# Nanobody mutations against a Rickettsiales PIN domain-containing protein

Target, a PIN domain-containing protein from Rickettsiales: MMEDNKNIILDASALIALLGDEKGCEVVEDLLPYAIMSSVNIAEVARFLVSASAMEIDKIQEVIDHLVPSTVPFDNKYAYITANMLSQTKALGLSLGDRACLALAIITGYPVYTADKIWEKLEIENLKVHLIR

Starting nanobody, numbered sequentially along its chain: QVQLVETGGGLVQPGGSLRLSCTASGFKVEGKWLTWYRQAPGKQRELVAVIVGKKDTTNYTDSVRGRFTISRDNTKNMVYLQMNSLKPEDTAVYYCNVGESDSWGQGTQVTVSS

Folding the sequences together gives this model.
């Protein structure tokens, strides 16, 4: 999308912080109109909500679809870019979902916002990481 | 105990207005993720409006955008749905809900008919 000066990537922890009224949620709230999320991270948020509350999946989808303006499907090309993140992230214990989020940030060039402080330790060229709290 | 009680429904002519209220107890509405849903006879429940965050970020399903407004009064611990320019298609039982709760109130009936 070519509204490029404001677009940002959210990881799952950032969206969960907003939905749960956690510390840093107001940062996410301000960014939400510009938010882009990987479908892998959407799956993580949905799984979290299913586990926490036994919400029906279609109700979860409806809410997320109304809050997050843009999602990116996890296709084969994206999958291999994500796999290529392993060596740079393995020592930090990041998940597949975390690497998918980071790969999306690399693909797009947009900054990524997260609640996970370990992401500050990432030393990846052309990656801009911001903590929400 | 978390409870949400919907009021303010009624019979109204097309083009009319209603304000629905949702009274919350057992938690504070400020900053919370709250949603209005509606369910017409024979149809599945659908999202109408959502409010989230301390700055009251809102969004709406397309069929009500520009006609309905979700808001809250943190002092009274209430959430509202202002419904303007009502259409027969808006006829439904309206429910409010908080976060990931699967606890539903009775709802409030809105009927838009000549």
């Amino acid at each position: 999308m070519m509204e490029d000066n404001k677009n940002i990537i959210l990881d799952a922890s950032a969206l969960i912080a907003l939905l749960g009224d956690e510390k840093g949620c107001e940062v996410v709230e301000d960014l939400l109109p510009y938010a882009i999320m990987s479908s892998v991270n959407i799956a993580e948020v949905a799984r979290f909500l299913v586990s926490a509350s036994a919400m029906e999946i279609d109700k979860i989808q409806e809410v997320i679809d109304h809050l997050v303006p843009s999602t990116v499907p996890f296709d084969n090309k994206y999958a291999y870019i994500t796999a290529n993140m392993l060596s740079q992230t393995k020592a930090l214990g990041l998940s597949l979902g975390d690497r998918a989020c980071l790969a999306l940030a690399i693909i797009t060039g947009y900054p990524v916002y997260t609640a996970d402080k370990i992401w500050e330790k990432l030393e990846i060229e052309n990656l801009k990481v911001h903590l929400i709290r | 105990q978390v409870q949400l009680v919907e009021t303010g429904g009624g019979l109204v002519q097309p083009g009319g207005s209603l304000r629905l209220s949702c009274t919350a107890s057992g938690f504070k509405v400020e900053g919370k993720w709250l949603t209005w849903y509606r369910q017409a006879p024979g149809k599945q429940r659908e999202l109408v409006a959502v409010i989230v965050g301390k700055k009251d970020t809102t969004n709406y399903t397309d069929s009500v955008r520009g006609r309905f407004t979700i808001s809250r009064d943190n002092t009274k611990n209430m959430v509202y749905l202002q419904m303007n320019s009502l259409k027969p298609e808006d006829t439904a039982v309206y429910y409010c809900n908080v976060g990931e709760s699967d606890s539903w109130g009775q709802g409030t009936q809105v009927t838009v008919s000549s």

All structures and binding outcomes here come from computation, not measurement.

## 1. G53F

This step models G53F, which appears to impair binding severely. The binder's Gly53, in CDR2, only grazes the target's Leu18 and Glu29. With phenylalanine, no reliable bound structure emerges, so the site may lack room or need glycine's backbone flexibility. The starting design remains the current lead.

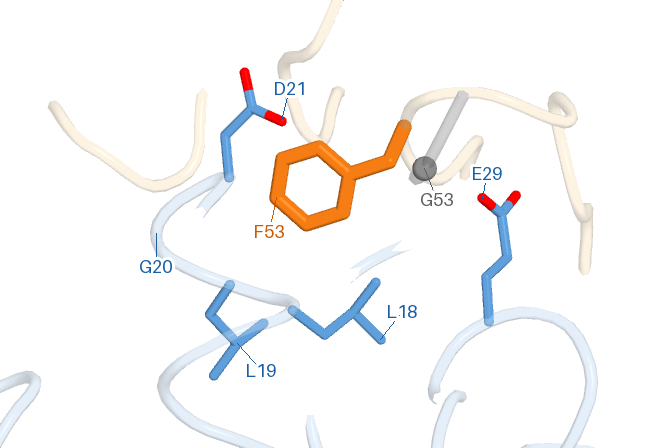
G53F near target Leu18 and Glu29, with the old residue in gray, the new one in orange and target residues in blue. Here and below, any dashes link polar atoms that lie close in one sampled model; the text goes by what most predictions agree on, which may be fewer bonds.

## 2. K55G

With K55G, the predicted complex seems far more loosely bound. The binder's Lys55, in CDR2, lies against the target's Glu29 and Asp30, forming a backbone hydrogen bond to the first and a salt bridge to the second. The glycine variant cannot be placed with confidence, plausibly because this acidic patch loses its positive partner.

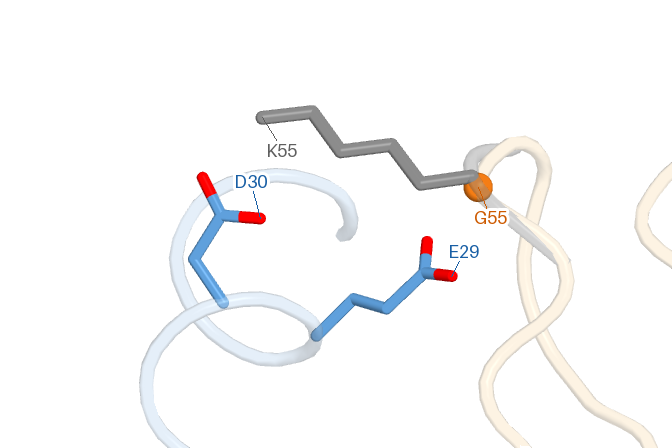
K55G beside target Glu29 and Asp30.

## 3. K28P and K54R

Were the binder to take on K28P and K54R, the predicted result would be better binding. Its position 28, in CDR1, makes no lasting target contact as either residue. In CDR2, Arg54 keeps the lysine's salt bridge to target Asp21 and backbone hydrogen bond to Glu29, and also rests against Glu26. Framework Tyr37 loses contact with target Lys59.

Arginine's broad charged group may suit this acidic surface, and proline may stiffen CDR1, but their effects cannot be separated. Both enter the current lead.

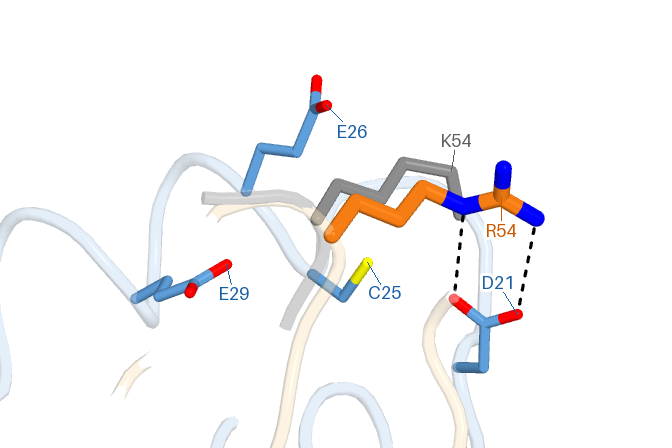
K54R among target Asp21, Cys25, Glu26 and Glu29.

## 4. G99L

The mutation modeled here is G99L, and it appears to weaken binding. The binder's Gly99, in CDR3, just brushes target Met55. Leucine instead settles against target Leu49 and Ser53, while framework Leu47 loses contact with target His66. The binder's bulky Trp33 already touches Leu49, so the two side chains may compete for space. The current lead stands.

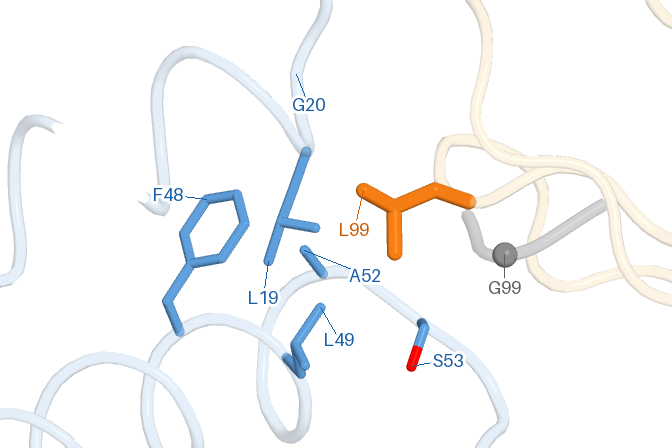
G99L near target Leu19, Leu49 and Ser53.

## 5. K55H

With K55H, the modeled complex seems less tightly bound. The binder's His55 retains lysine's contacts with target Glu26 and Glu29, including the backbone hydrogen bond, but the salt bridge to Asp30 becomes a hydrogen bond. Histidine is shorter and mostly neutral, so this result, like that of K55G, suggests a need for positive charge.

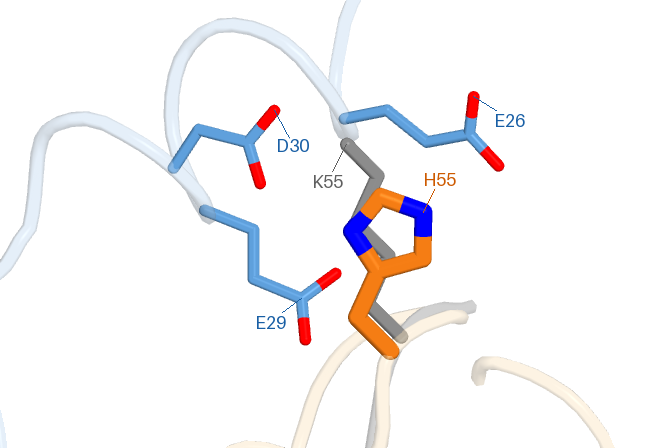
K55H facing target Glu26, Glu29 and Asp30.

## 6. G53S

Giving the binder G53S would bring a large predicted loss of binding. Glycine's light touch on target Leu18 and Glu29 gives way to a complex with no dependable arrangement. Since even small serine is not tolerated, the loop may require a backbone shape that glycine adopts most easily.

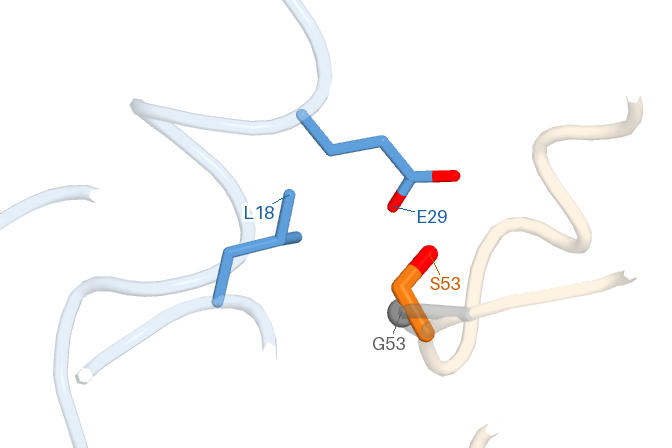
G53S beside target Leu18 and Glu29.

## 7. W33V

Here the model carries W33V, which appears to enhance binding. The binder's Trp33, in CDR1, spans a hydrophobic patch of target Leu19, Leu49, Met55 and Val63, whereas valine reaches only Leu19. However, the binder's Asn97 and the backbones of Val98 and Ser101 gain hydrogen bonds to target Lys59. Removing the large ring may let CDR3 sit more snugly. Val33 joins the current lead.

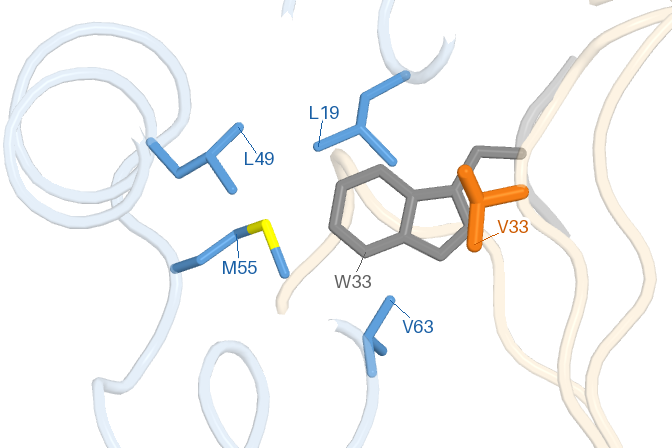
W33V against target Leu19, Leu49, Met55 and Val63.

## 8. G31N and G99E

With G31N and G99E, the complex is predicted to be much more loosely bound. In CDR1, Gly31 skims target Leu18 and Asp21, while Asn31 presses against Asp21 and hydrogen bonds to it. In CDR3, Glu99 lies on target Met55, which glycine hardly reaches. The binder's Arg54 also meets target Cys25, and its Asp102 no longer sits near the like-charged target Glu56.

These apparently helpful contacts do not explain the decline. A carboxylate beside a hydrophobic patch could be costly, as could losing Gly31, but neither mutation is isolated here.

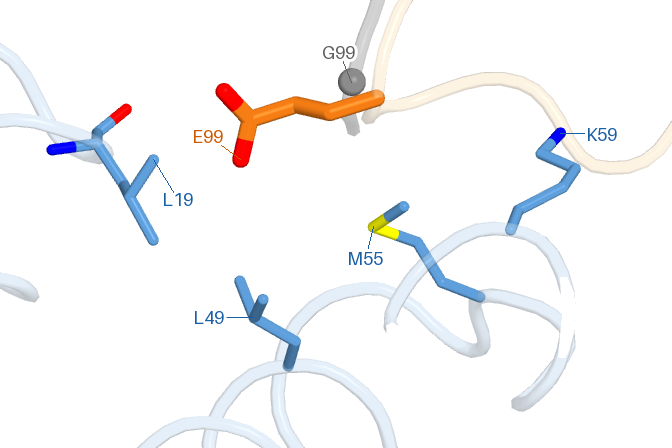
G99E near target Leu19, Leu49, Met55 and Lys59.

## 9. G99L

Were the current lead to take on G99L, the expected result would be a large improvement in binding. Where glycine only brushes target Met55 and Lys59, leucine nestles against Leu19, Met55 and Val63. The binder's Leu47 gains a backbone hydrogen bond to target Glu62, and its Asp102 ends up clear of target Glu56.

The same mutation is unfavorable in step 4, and the only sequence difference is W33V. Leucine now touches residues that Trp33 used to cover, so it probably fills the vacated space. Leu99 is carried forward.

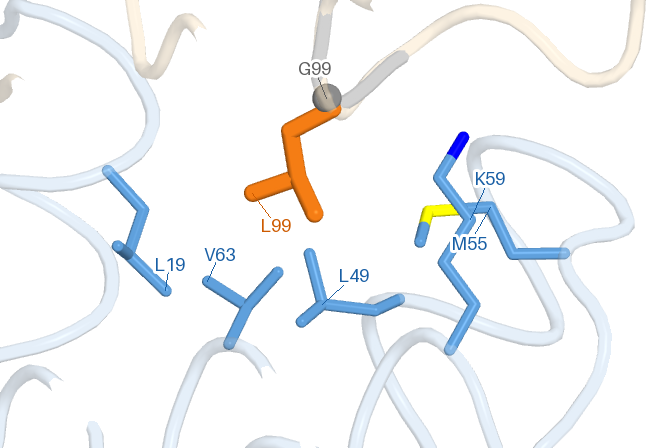
G99L among target Leu19, Leu49, Met55, Lys59 and Val63.

## 10. D56W and N59S

This step models D56W and N59S, both in CDR2, and they appear to leave binding about the same. Trp56 hardly touches target Glu29, losing the backbone hydrogen bond that Asp56 makes. Ser59 preserves asparagine's contact with target His66 and the bond to its backbone, and adds another hydrogen bond to that residue.

Elsewhere, the binder gains polar links from Tyr37 to target Glu62, Arg45 to Glu56, and Arg54 to the Asp21 backbone. It loses the Leu47 bond to Glu62 and the contacts of Val50 with Leu67 and Leu99 with Leu19. Gains and losses may cancel, and neither mutation is kept.

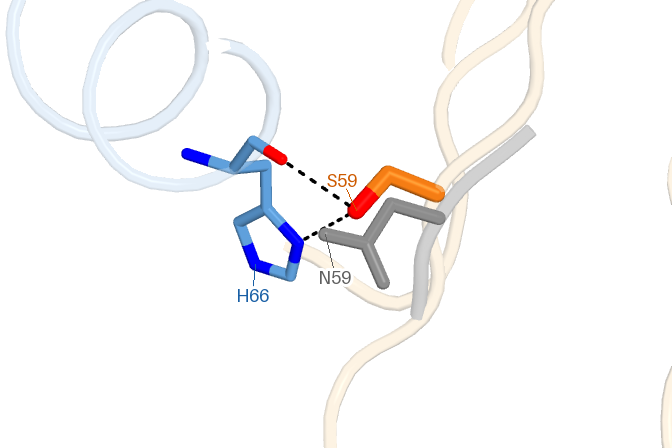
N59S beside target His66.

## 11. V33I and V50K

With V33I and V50K, the predicted complex seems far weaker. In the current lead, Val33 touches target Leu19 and Val50, in CDR2, touches Leu67. The variant yields no trustworthy binding mode. A charged lysine against leucine is a plausible cause, although isoleucine could also crowd the binder's Leu99.

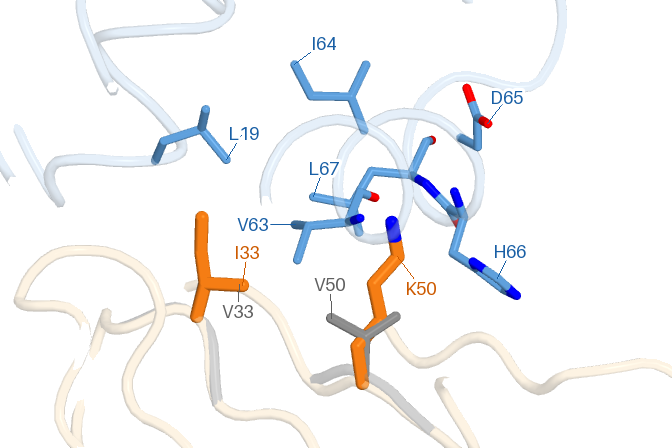
V50K and V33I laid onto the earlier design's pose, near target Leu19, Val63, His66 and Leu67.

## 12. G53R

Were the binder to acquire G53R, predicted binding would fall sharply. Unlike glycine, its Arg53 leans on target Leu18, Cys25 and Glu29 and forms a salt bridge with Asp21. These contacts look favorable and do not account for the outcome. Together with phenylalanine and serine, arginine suggests that a side chain here strains the loop.

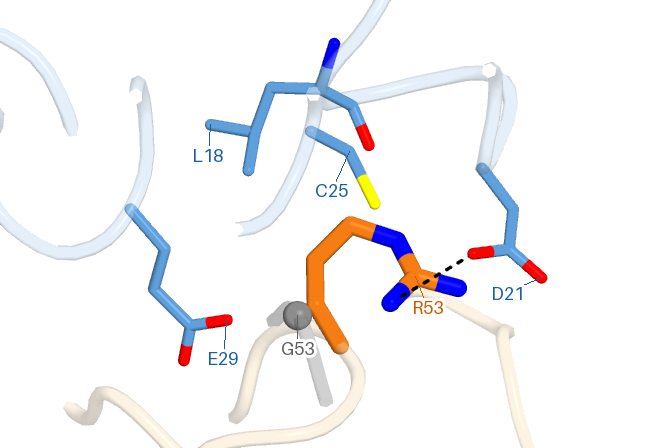
G53R among target Leu18, Asp21, Cys25 and Glu29.

## 13. T57I and S101D

The pair modeled here, T57I and S101D, appears to impair binding greatly. In CDR2, Ile57 still touches target Glu29 but loses threonine's backbone and side-chain hydrogen bonds to it, and the binder's Asp56 loses its bond too. In CDR3, Asp101 only grazes target Lys59, giving up serine's backbone hydrogen bond. The binder's Asp102 gains a salt bridge to Lys59 but approaches the acidic target Glu56. Both loops lose hydrogen bonds, so either mutation could be responsible.

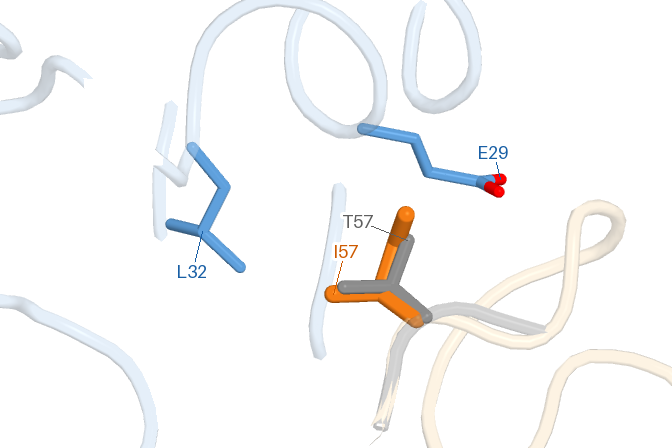
T57I near target Glu29 and Leu32.

## 14. G31L

With G31L, the modeled complex seems much looser. The binder's Leu31 puts a nonpolar side chain against the charged target Asp21, which glycine only skims. Binder Arg54 and Glu100 gain contact with target Cys25 and Met55, respectively. However, Lys55 no longer lies against Asp30, Asp56 loses its bond to Glu29, Leu99 leaves Leu19, and Asp102 nears target Glu56. Added bulk may shift the whole binder, which would also fit the Asn31 variant.

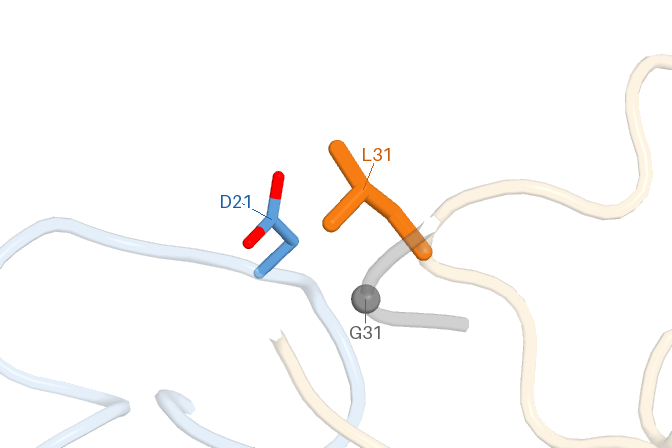
G31L beside target Asp21.

## 15. V33H and G53H

Adding V33H and G53H would bring a large computed loss of binding. No credible complex remains to show what replaces the contacts of binder Val33 with target Leu19, or of Gly53 with Leu18 and Glu29. The other substitutions at position 53 suggest that G53H could suffice, so the effect of V33H stays unknown.

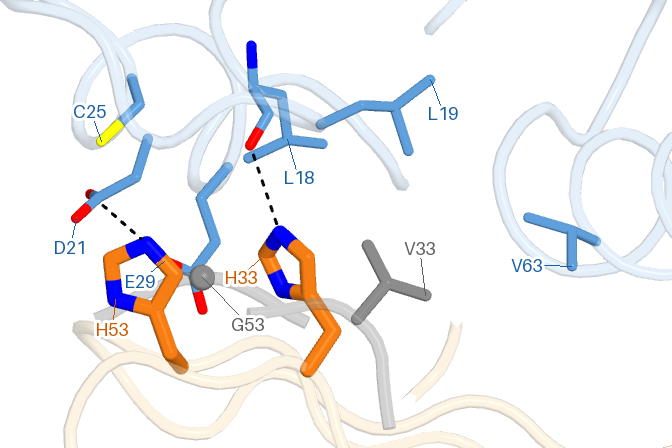
V33H and G53H near target Leu18, Leu19, Asp21, Glu29 and Val63.

## What the predictions favor

The best design comes from step 9 and carries K28P, W33V, K54R and G99L. Its interface is modeled with confidence, and it is predicted to bind far better than the starting nanobody.

Final sequence: QVQLVETGGGLVQPGGSLRLSCTASGFPVEGKVLTWYRQAPGKQRELVAVIVGRKDTTNYTDSVRGRFTISRDNTKNMVYLQMNSLKPEDTAVYYCNVLESDSWGQGTQVTVSS

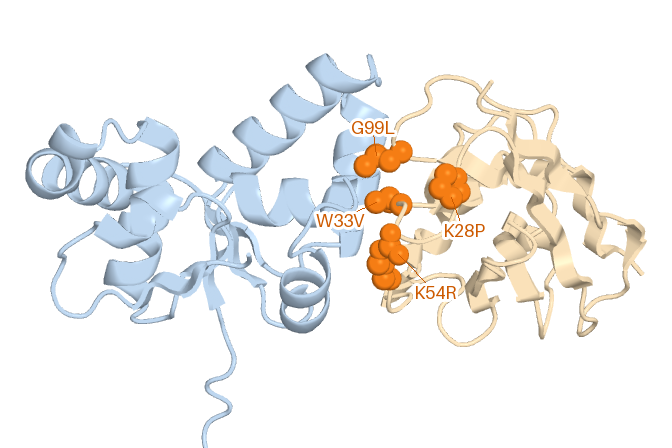
The final complex, with the target in pale blue, the binder in pale orange and the side chains that differ from the start as orange spheres.

At the target's acidic patch, the predictions favor positive CDR2 side chains: Arg54 toward Asp21 and Glu26, and Lys55 toward Asp30. The backbone of binder residues 54 to 57 and the Thr57 hydroxyl hold target Glu29.

On the hydrophobic surface, they favor moderately sized aliphatic residues. The binder's Val33 and Leu99 work as a pair over target Leu19, Met55 and Val63, while its Leu47, Val50 and Val52 cover Val63, Leu67 and Leu18. Hydrogen bonds complete the interface, from binder Asn59 to target His66, Asn97 and the Ser101 backbone to Lys59, and the Leu47 backbone to Glu62.

The predictions argue against replacing the binder's Gly53 or Gly31, removing the charge at position 55, or combining Trp33 with Leu99. Charges at positions 50 and 99 and the loss of Thr57 or Ser101 also look risky, though each is tested only alongside another mutation.